Designing a minibinder against a Pseudomonadota cupin

This site poses a mixed chemical problem. It consists mostly of loops, where prolines and aliphatic side chains lie among lysines, an aspartate and exposed backbone groups. A binder has to cover the nonpolar patches while finding partners for any polar groups it buries. Every structure and binding outcome here is computed, and none is measured.

The target, a cupin or possibly one domain of it: MRLSIQTLSIFTSFAFLIVPFFTQAHDSNTAAGINVEKLLETEKSWDGVFYQEYPKGTPQLSILKITIAPNTSLDWHEHPVPNAAYVLDGVLTAEKKSSGEKRLLKAGEVVSEMVDSAHRGYTGKEGVTLLVFYAGQKGIPLSKPVK

The starting 70-residue binder: MEEEIKEVLEEALEAAIEEGSPNPNLEETIKMILEVGNYEQNLKMLLASYASDDDDEYIRRLRKFLESLE

Computed backbone of the complex, before any changes:
């Protein structure tokens, strides 16, 4: 019993050498009351093309909530201003017109959208709900269809 | 419904050309919508692209028309 207690104490001491690990995992996020996840940070649209410049006129920020039914395609279009989309729910396929390159996006994912280049989004058996943020300019439309 | 929307877009384009619009991008965009088709979808996207307090008469008329379809 005395030898067993001392052996158990030694084994408990090794567990205490791991205790700083518990303290570290416990405190910082809970104490701060926040959690931060960076969803997008890029100088390029999803097709690898560098963005040029932000619009230089009067700033006009927009957020659109776009719901697209199942088996639906938006027409080919261009954006004249920088923008990014967040998938709230469902599944979206983004497609670049010039190459046929595609990107599949699911709920919780973000895409850096193309500027001045023809692309579209479409759905399969699931629809999609998007939030799209535009760093726009007053008097410039957010989107225009193209052939 | 698509034919009705097409006709309203054609009328808006003709009026904008004859009378002028303070939004030069509007004329170009309506021309492209008429060329590509899918008029309801593209009209919704057009109207979402302009500020809700835009003073352009043709934007207000198109918005009112789209509301009347609901």
């Amino acid at each position: 019993m005395r030898l067993s207690i001392q052996t158990l104490s030694i084994f408990t001491s090794f567990a205490f050498l791991i205790v700083p690990f518990f303290t570290q995992a416990h405190d910082s996020n809970t104490a701060a009351g926040i959690n931060v996840e960076k969803l997008l940070e890029t100088e390029k649209s999803w097709d690898g093309v560098f963005y040029q410049e932000y619009p230089k006129g009067t700033p006009q920020l927009s957020i659109l909530k776009i719901t697209i039914a199942p088996n639906t395609s938006l027409d080919w279009h261009e954006h004249p201003v920088p923008n990014a989309a967040y998938v709230l729910d469902g599944v979206l396929t983004a497609e670049k017109k010039s190459s046929g390159e595609k990107r599949l996006l699911k709920a919780g994912e973000v895409v850096s959208e193309m500027v001045d280049s023809a692309h579209r989004g479409y759905t399969g058996k699931e629809g999609v709900t998007l939030l799209v943020f535009y760093a726009g300019q007053k008097g410039i439309p957010l989107s225009k269809p193209v052939k | 419904m698509e034919e009705e929307i097409k006709e309203v877009l054609e009328e808006a384009l003709e009026a904008a050309i004859e009378e002028g619009s303070p939004n030069p991008n509007l004329e170009e965009t309506i021309k492209m919508i008429l060329e590509v088709g899918n008029y309801e979808q593209n009209l919704k996207m057009l109207l979402a692209s302009y500020a809700s307090d835009d003073d352009d008469e043709y934007i207000r008329r198109l918005r009112k028309f789209l509301e009347s379809l609901e």

The binder meets the target mainly through helices 2 and 3 and their adjoining loops. They face target strand residues Q60 and L64 and the loop segments T72–D75 and K138–K147. Below, residues numbered under 60 are the binder's, and all others are the target's. Each step modifies the current lead, initially the starting design, and is compared with it.

Step 1. M32T changes a helix 2 methionine that rests on target P145 and V146. The variant is predicted to bind more tightly and becomes the current lead. T32 keeps both contacts while its neighbors rearrange: T29 replaces I33 against P145, S49 forms a backbone hydrogen bond with L142, D53 pairs with K138, and N25 leaves G139 and P141. The gain may reflect this resettling more than threonine itself.

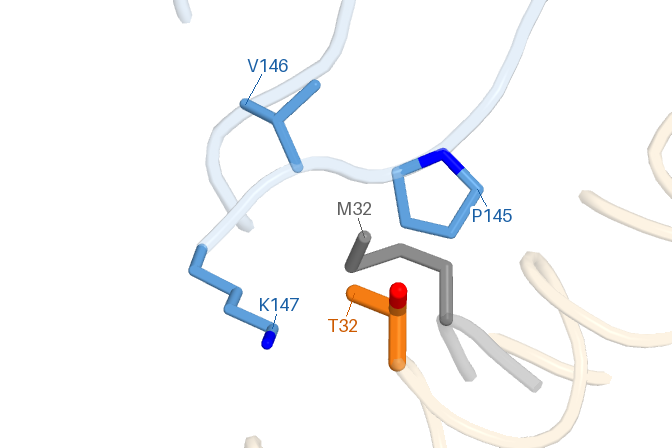
M32T near target P145, V146 and K147, with the old side chain gray, the new one orange and target residues blue. Throughout, dashed lines are the polar contacts of just the one model drawn; the text goes by what most predictions agree on, which may be fewer bonds.

Step 2. Q41M replaces a helix 3 glutamine that lies against target L74 and hydrogen bonds to the backbone of S73 and D75. Predicted binding is enhanced, and the mutation is kept. M41 loses the hydrogen bonds but stays on L74, and binder E35 settles against K147. Nonpolar contact with the leucine may compensate in this setting.

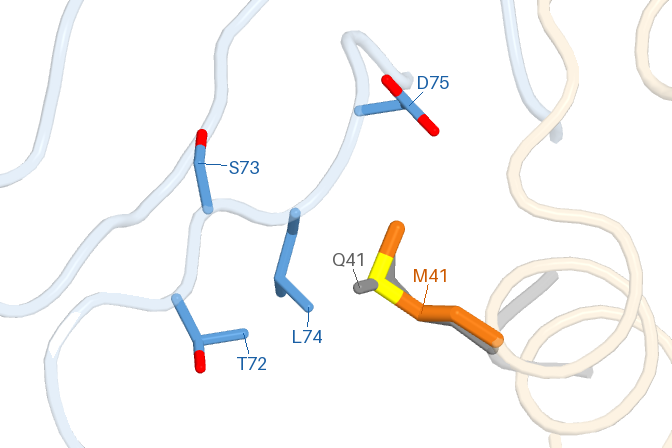
Q41M beside target T72, S73, L74 and D75.

Step 3. V36R alters a helix 2 valine that only grazes target D75, V146 and K147. The computed effect on binding is detrimental. R36 reaches D75 and W76 and hydrogen bonds to the backbone of W76 and V146, but T32 loses V146, and E35 loses its packing and salt bridge with K147. The long cation seems to displace more than it contributes.

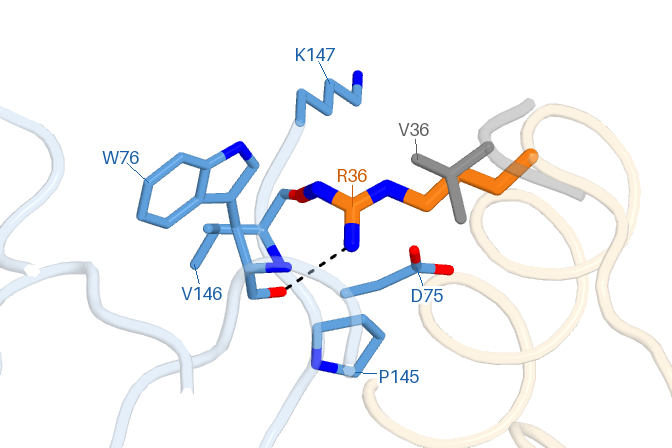
V36R with target D75, W76, P145, V146 and K147.

Step 4. M45E and A48R arrive together in helix 3, where M45 brushes target S143 and A48 brushes L64 and L142. The complex is predicted to bind far less tightly. No reliable binding geometry emerges, so new contacts cannot be assigned. Burying charge near leucines could be costly, but neither mutation can be singled out.

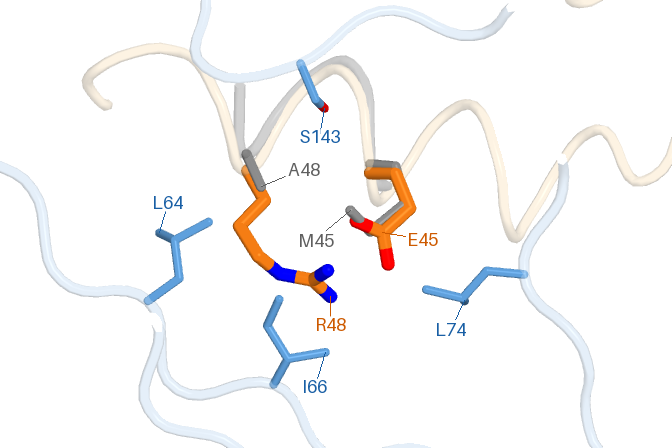
M45E and A48R, laid onto the earlier design's pose, with target L64, I66, L74 and S143.

Step 5. V36A shrinks the valine lying lightly against target D75, V146 and K147. With it applied, predicted binding is reduced. A36 retains only a faint contact with D75, and E35 no longer packs against K147. Since both arginine and alanine fare worse, valine's intermediate size may help support this corner.

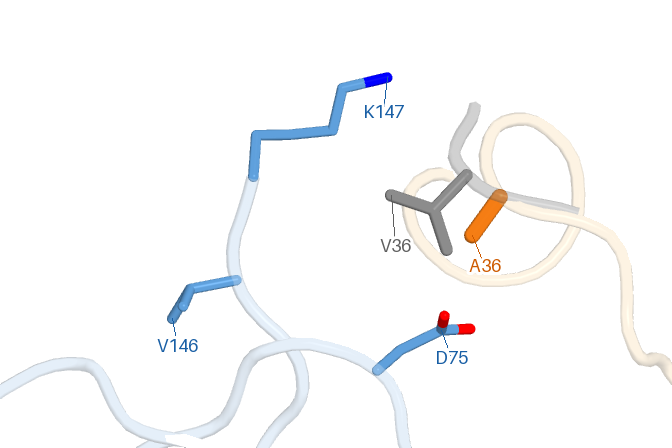
V36A near target D75, V146 and K147.

Step 6. T29D replaces the helix 2 threonine resting on target P145. The modelled effect is favorable, and the variant becomes the current lead. D29 keeps P145 and adds a salt bridge to K144. Binder N25 now hydrogen bonds to K144 and returns to P141, while I33 returns to P145. Pairing the lysine with a carboxylate plausibly anchors the helix along this loop.

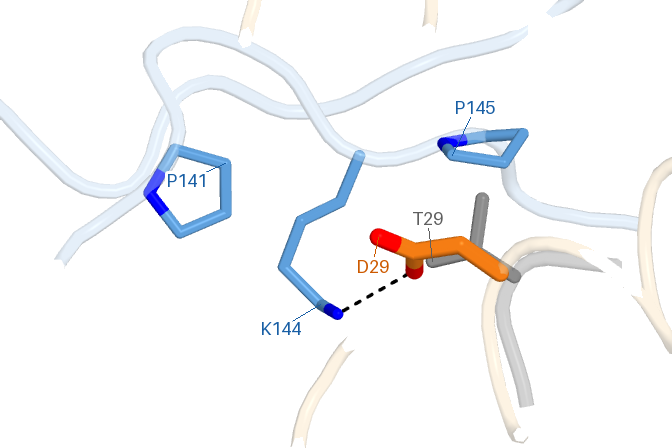
T29D with target P141, K144 and P145.

Step 7. M41Q reverses the earlier mutation against target L74, and E57P changes a helix 4 residue with no stable target contact. The variant is expected to bind more tightly, and both mutations carry forward. Q41 regains its hydrogen bonds to the S73 and D75 backbone, while P57 stays off the target. As methionine was preferred in step 2, the gain could come from the proline or from glutamine's altered surroundings.

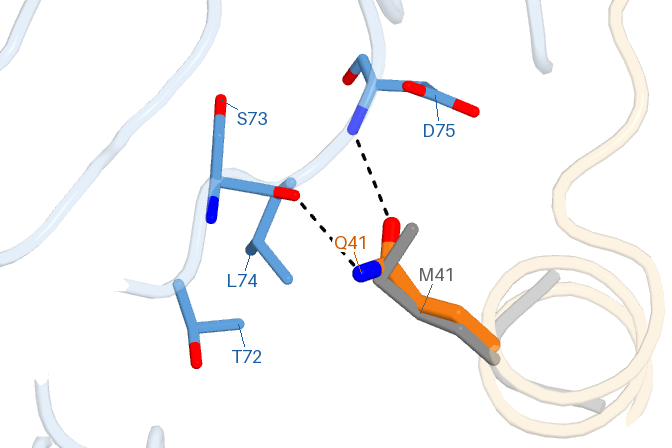
M41Q beside target T72, S73, L74 and D75.

Step 8. N25Y replaces a helix 2 asparagine that touches target P141 and hydrogen bonds to K144, and L47A trims a helix 3 leucine with no lasting target contact. Predicted binding is enhanced, and both join the current lead. Y25 gives up the hydrogen bond and spreads over I140, P141 and K144, while A47 remains uninvolved. A ring suits this largely nonpolar surface, although the two contributions are not separated.

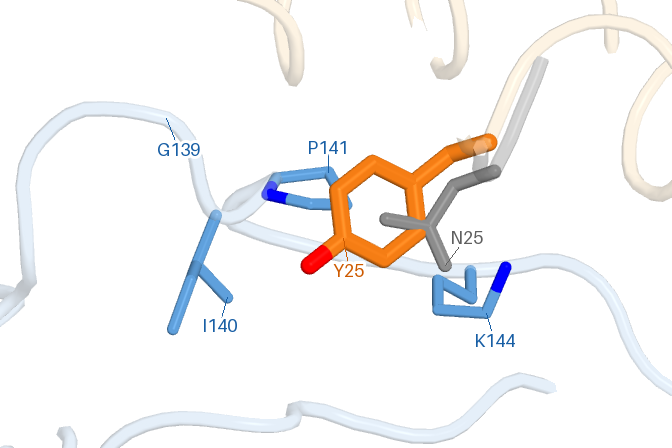
N25Y with target G139, I140, P141 and K144.

Step 9. V36K changes the valine near target D75, V146 and K147, and D53M removes the loop aspartate paired with K138. The computed effect is strongly detrimental. K36 meets D75 and hydrogen bonds to the W76 and V146 backbone, much as arginine did. M53 lies over G139, I140 and P141, and Y25 loses K144. Either the long cation or the missing salt bridge could be responsible, or both.

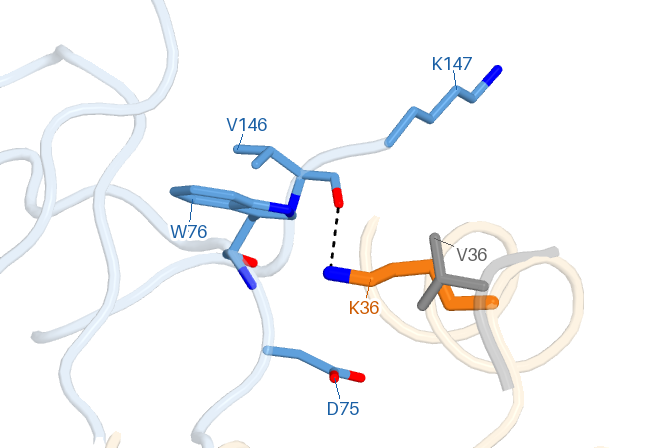
V36K with target D75, W76, V146 and K147.

Step 10. D53M alone replaces the partner of target K138. The complex is predicted to bind less tightly. M53 again covers G139 to P141, D29 packs against K144 in place of Y25, and S52 hydrogen bonds to Q60. These contacts apparently do not repay the lost ion pair. The drop is smaller than in step 9, suggesting that V36K adds its own penalty.

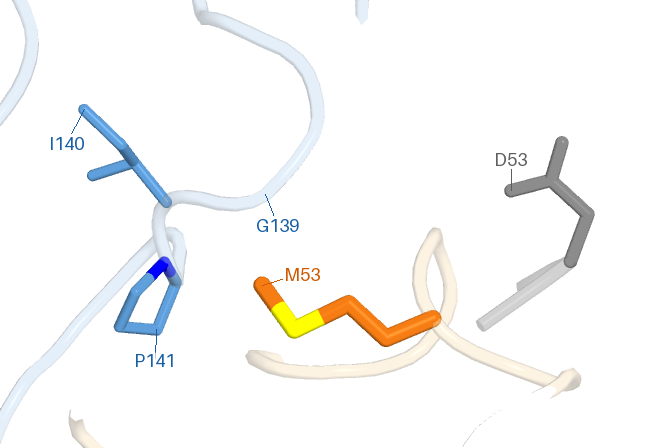
D53M with target G139, I140 and P141, the old binder laid onto the new pose.

Step 11. T32M restores methionine where threonine sits on target P145 and V146. Predicted binding is roughly maintained, and the current lead keeps threonine. M32 extends to K147, while Y25 loses K144. Either side chain can cover this patch, so the advantage in step 1 seems to depend on context.

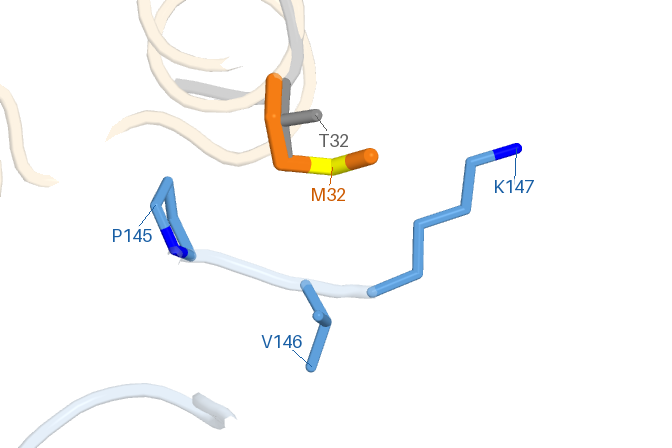
T32M near target P145, V146 and K147.

Step 12. S49A accompanies D53M, which removes the salt bridge to target K138. S49, in helix 3, lies against L142 and S143 and hydrogen bonds to the backbone of both. The modelled effect is detrimental. A49 keeps the backbone bond to L142 and contact with S143, but loses the L142 packing and the S143 hydrogen bond. M53 covers G139 to P141, M45 reaches H77, and Y25 leaves K144. D53M is unfavorable by itself, so the value of the serine hydroxyl remains unclear.

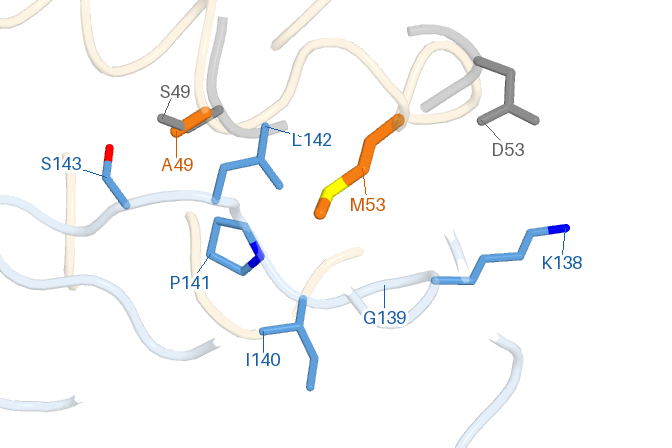
S49A and D53M with target K138 through S143.

Step 13. Y50F removes the hydroxyl from a loop tyrosine resting on target P141. The variant is expected to bind about as tightly as the current lead, which stands. F50 keeps the contact, suggesting that the ring does the work against proline.

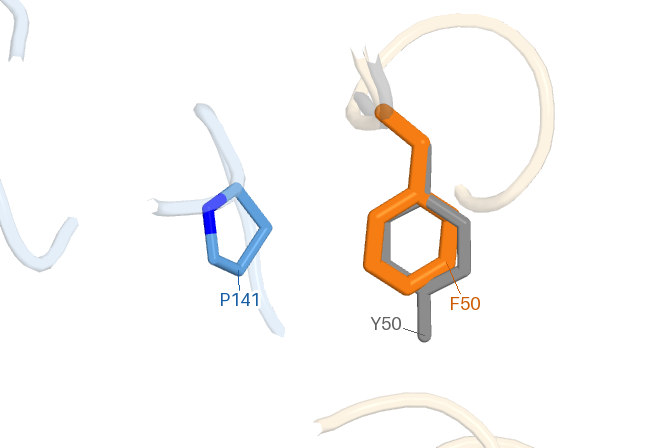
Y50F beside target P141.

Step 14. I33S replaces a helix 2 isoleucine lying against target P145. Predicted binding is reduced. S33 hardly reaches the proline, although D29 gains packing on K144 and V36 on D75 and K147. A small polar side chain probably leaves P145 poorly covered.

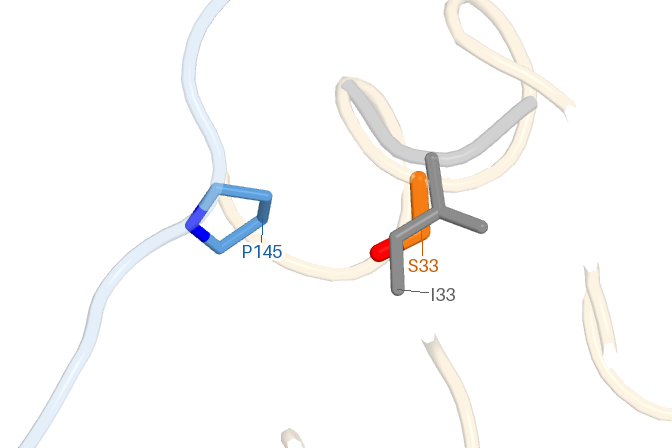
I33S beside target P145.

Step 15. Y25F removes the hydroxyl from the ring spanning target I140, P141 and K144. The computed effect is about neutral, and tyrosine stays. F25 loses K144 but keeps I140 and P141, so the nonpolar pair appears to matter more.

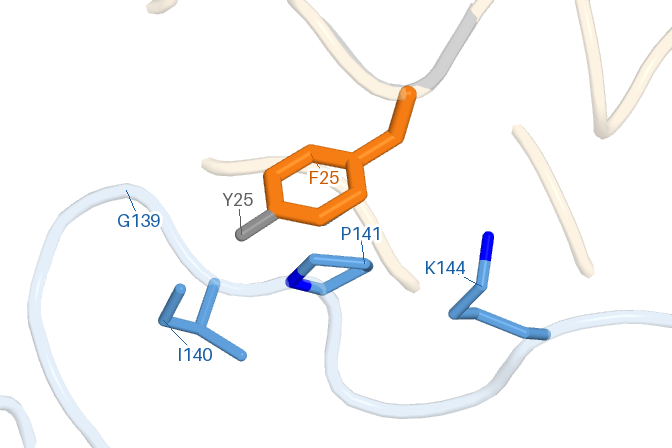
Y25F with target G139, I140, P141 and K144.

Step 16. Q41Y replaces the glutamine that touches target L74 and bonds to the S73 and D75 backbone. The complex is predicted to bind less tightly. Y41 lies on L74 and D75 and keeps only the D75 hydrogen bond, while D29 gains packing on K144. Methionine managed without either bond, so the bulky, rigid ring is a likelier cause than the lost bond alone.

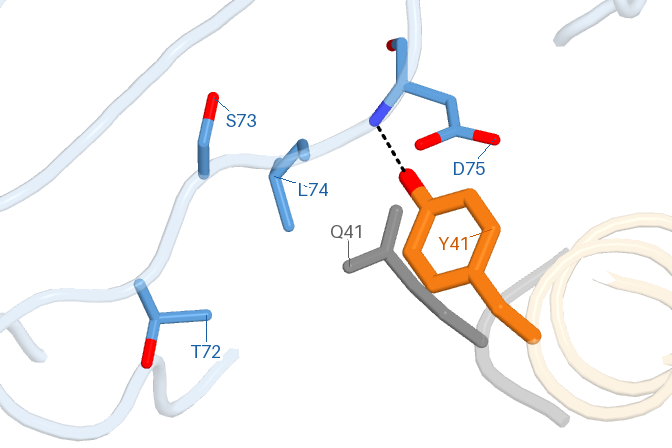
Q41Y beside target T72, S73, L74 and D75.

Step 17. A48L enlarges the helix 3 alanine that grazes target L64 and L142. Predicted binding is reduced. L48 only brushes L142 and gains no firm contact. There may be little room here, though the contacts do not show why.

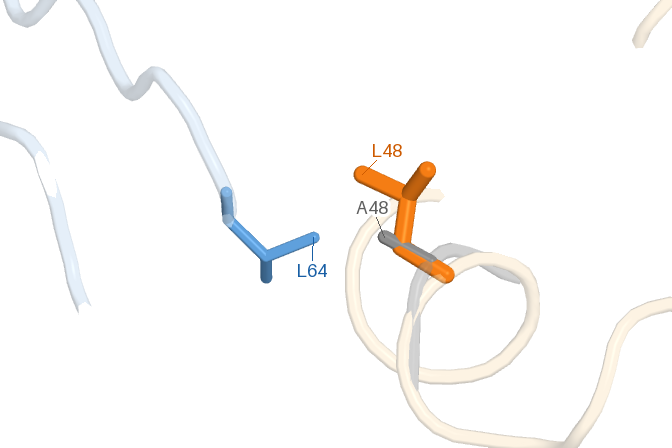
A48L near target L64.

Step 18. I33Y changes the isoleucine on target P145, and A51L enlarges a loop alanine that just reaches Q60. The modelled effect is strongly detrimental. Y33 stays on P145, while L51 has no stable target contact. N23 hydrogen bonds to the G139 backbone, S52 bonds to Q60 and V36 meets D75, but S49 loses its L142 packing and D53 its K138 salt bridge. Added bulk may shift the binder, though neither mutation is isolated.

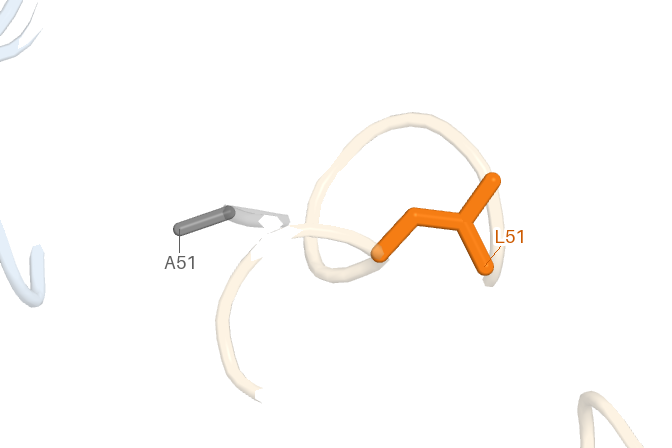
A51L, with the old binder laid onto the new pose and no target residue close enough to draw.

The best design overall comes from step 8 and carries N25Y, T29D, M32T, L47A and E57P, with Q41 restored. Its interface is confidently modelled, and it is predicted to bind far better than the starting design.

The final sequence: MEEEIKEVLEEALEAAIEEGSPNPYLEEDIKTILEVGNYEQNLKMLAASYASDDDDPYIRRLRKFLESLE

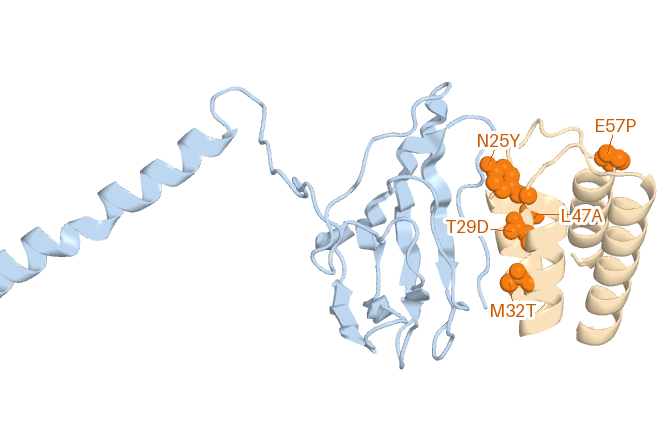
The final complex, target pale blue and binder pale orange, with side chains that differ from the start as orange spheres.

The predictions favor a binder that covers the target's nonpolar loop residues and pairs its lysines with acids. Aromatic rings at binder positions 25 and 50 suit target P141, with tyrosine or phenylalanine serving at either. I33 and either threonine or methionine at 32 cover P145. D29 and D53 pair with target K144 and K138, and the final model also links E28 to K144 and E35 to K147. Polar residues complete the interface: N38 and N42 bond to target D75, Q41 to the S73 and D75 backbone, and S49 to the L142 and S143 backbone.

The predictions disfavor replacing V36 with alanine or a long cation, and likewise serine at 33, tyrosine at 41, leucine at 48 and methionine at 53. The combinations M45E with A48R and I33Y with A51L are also best avoided. In these models, a new contact is a poor bargain when it costs an existing salt bridge.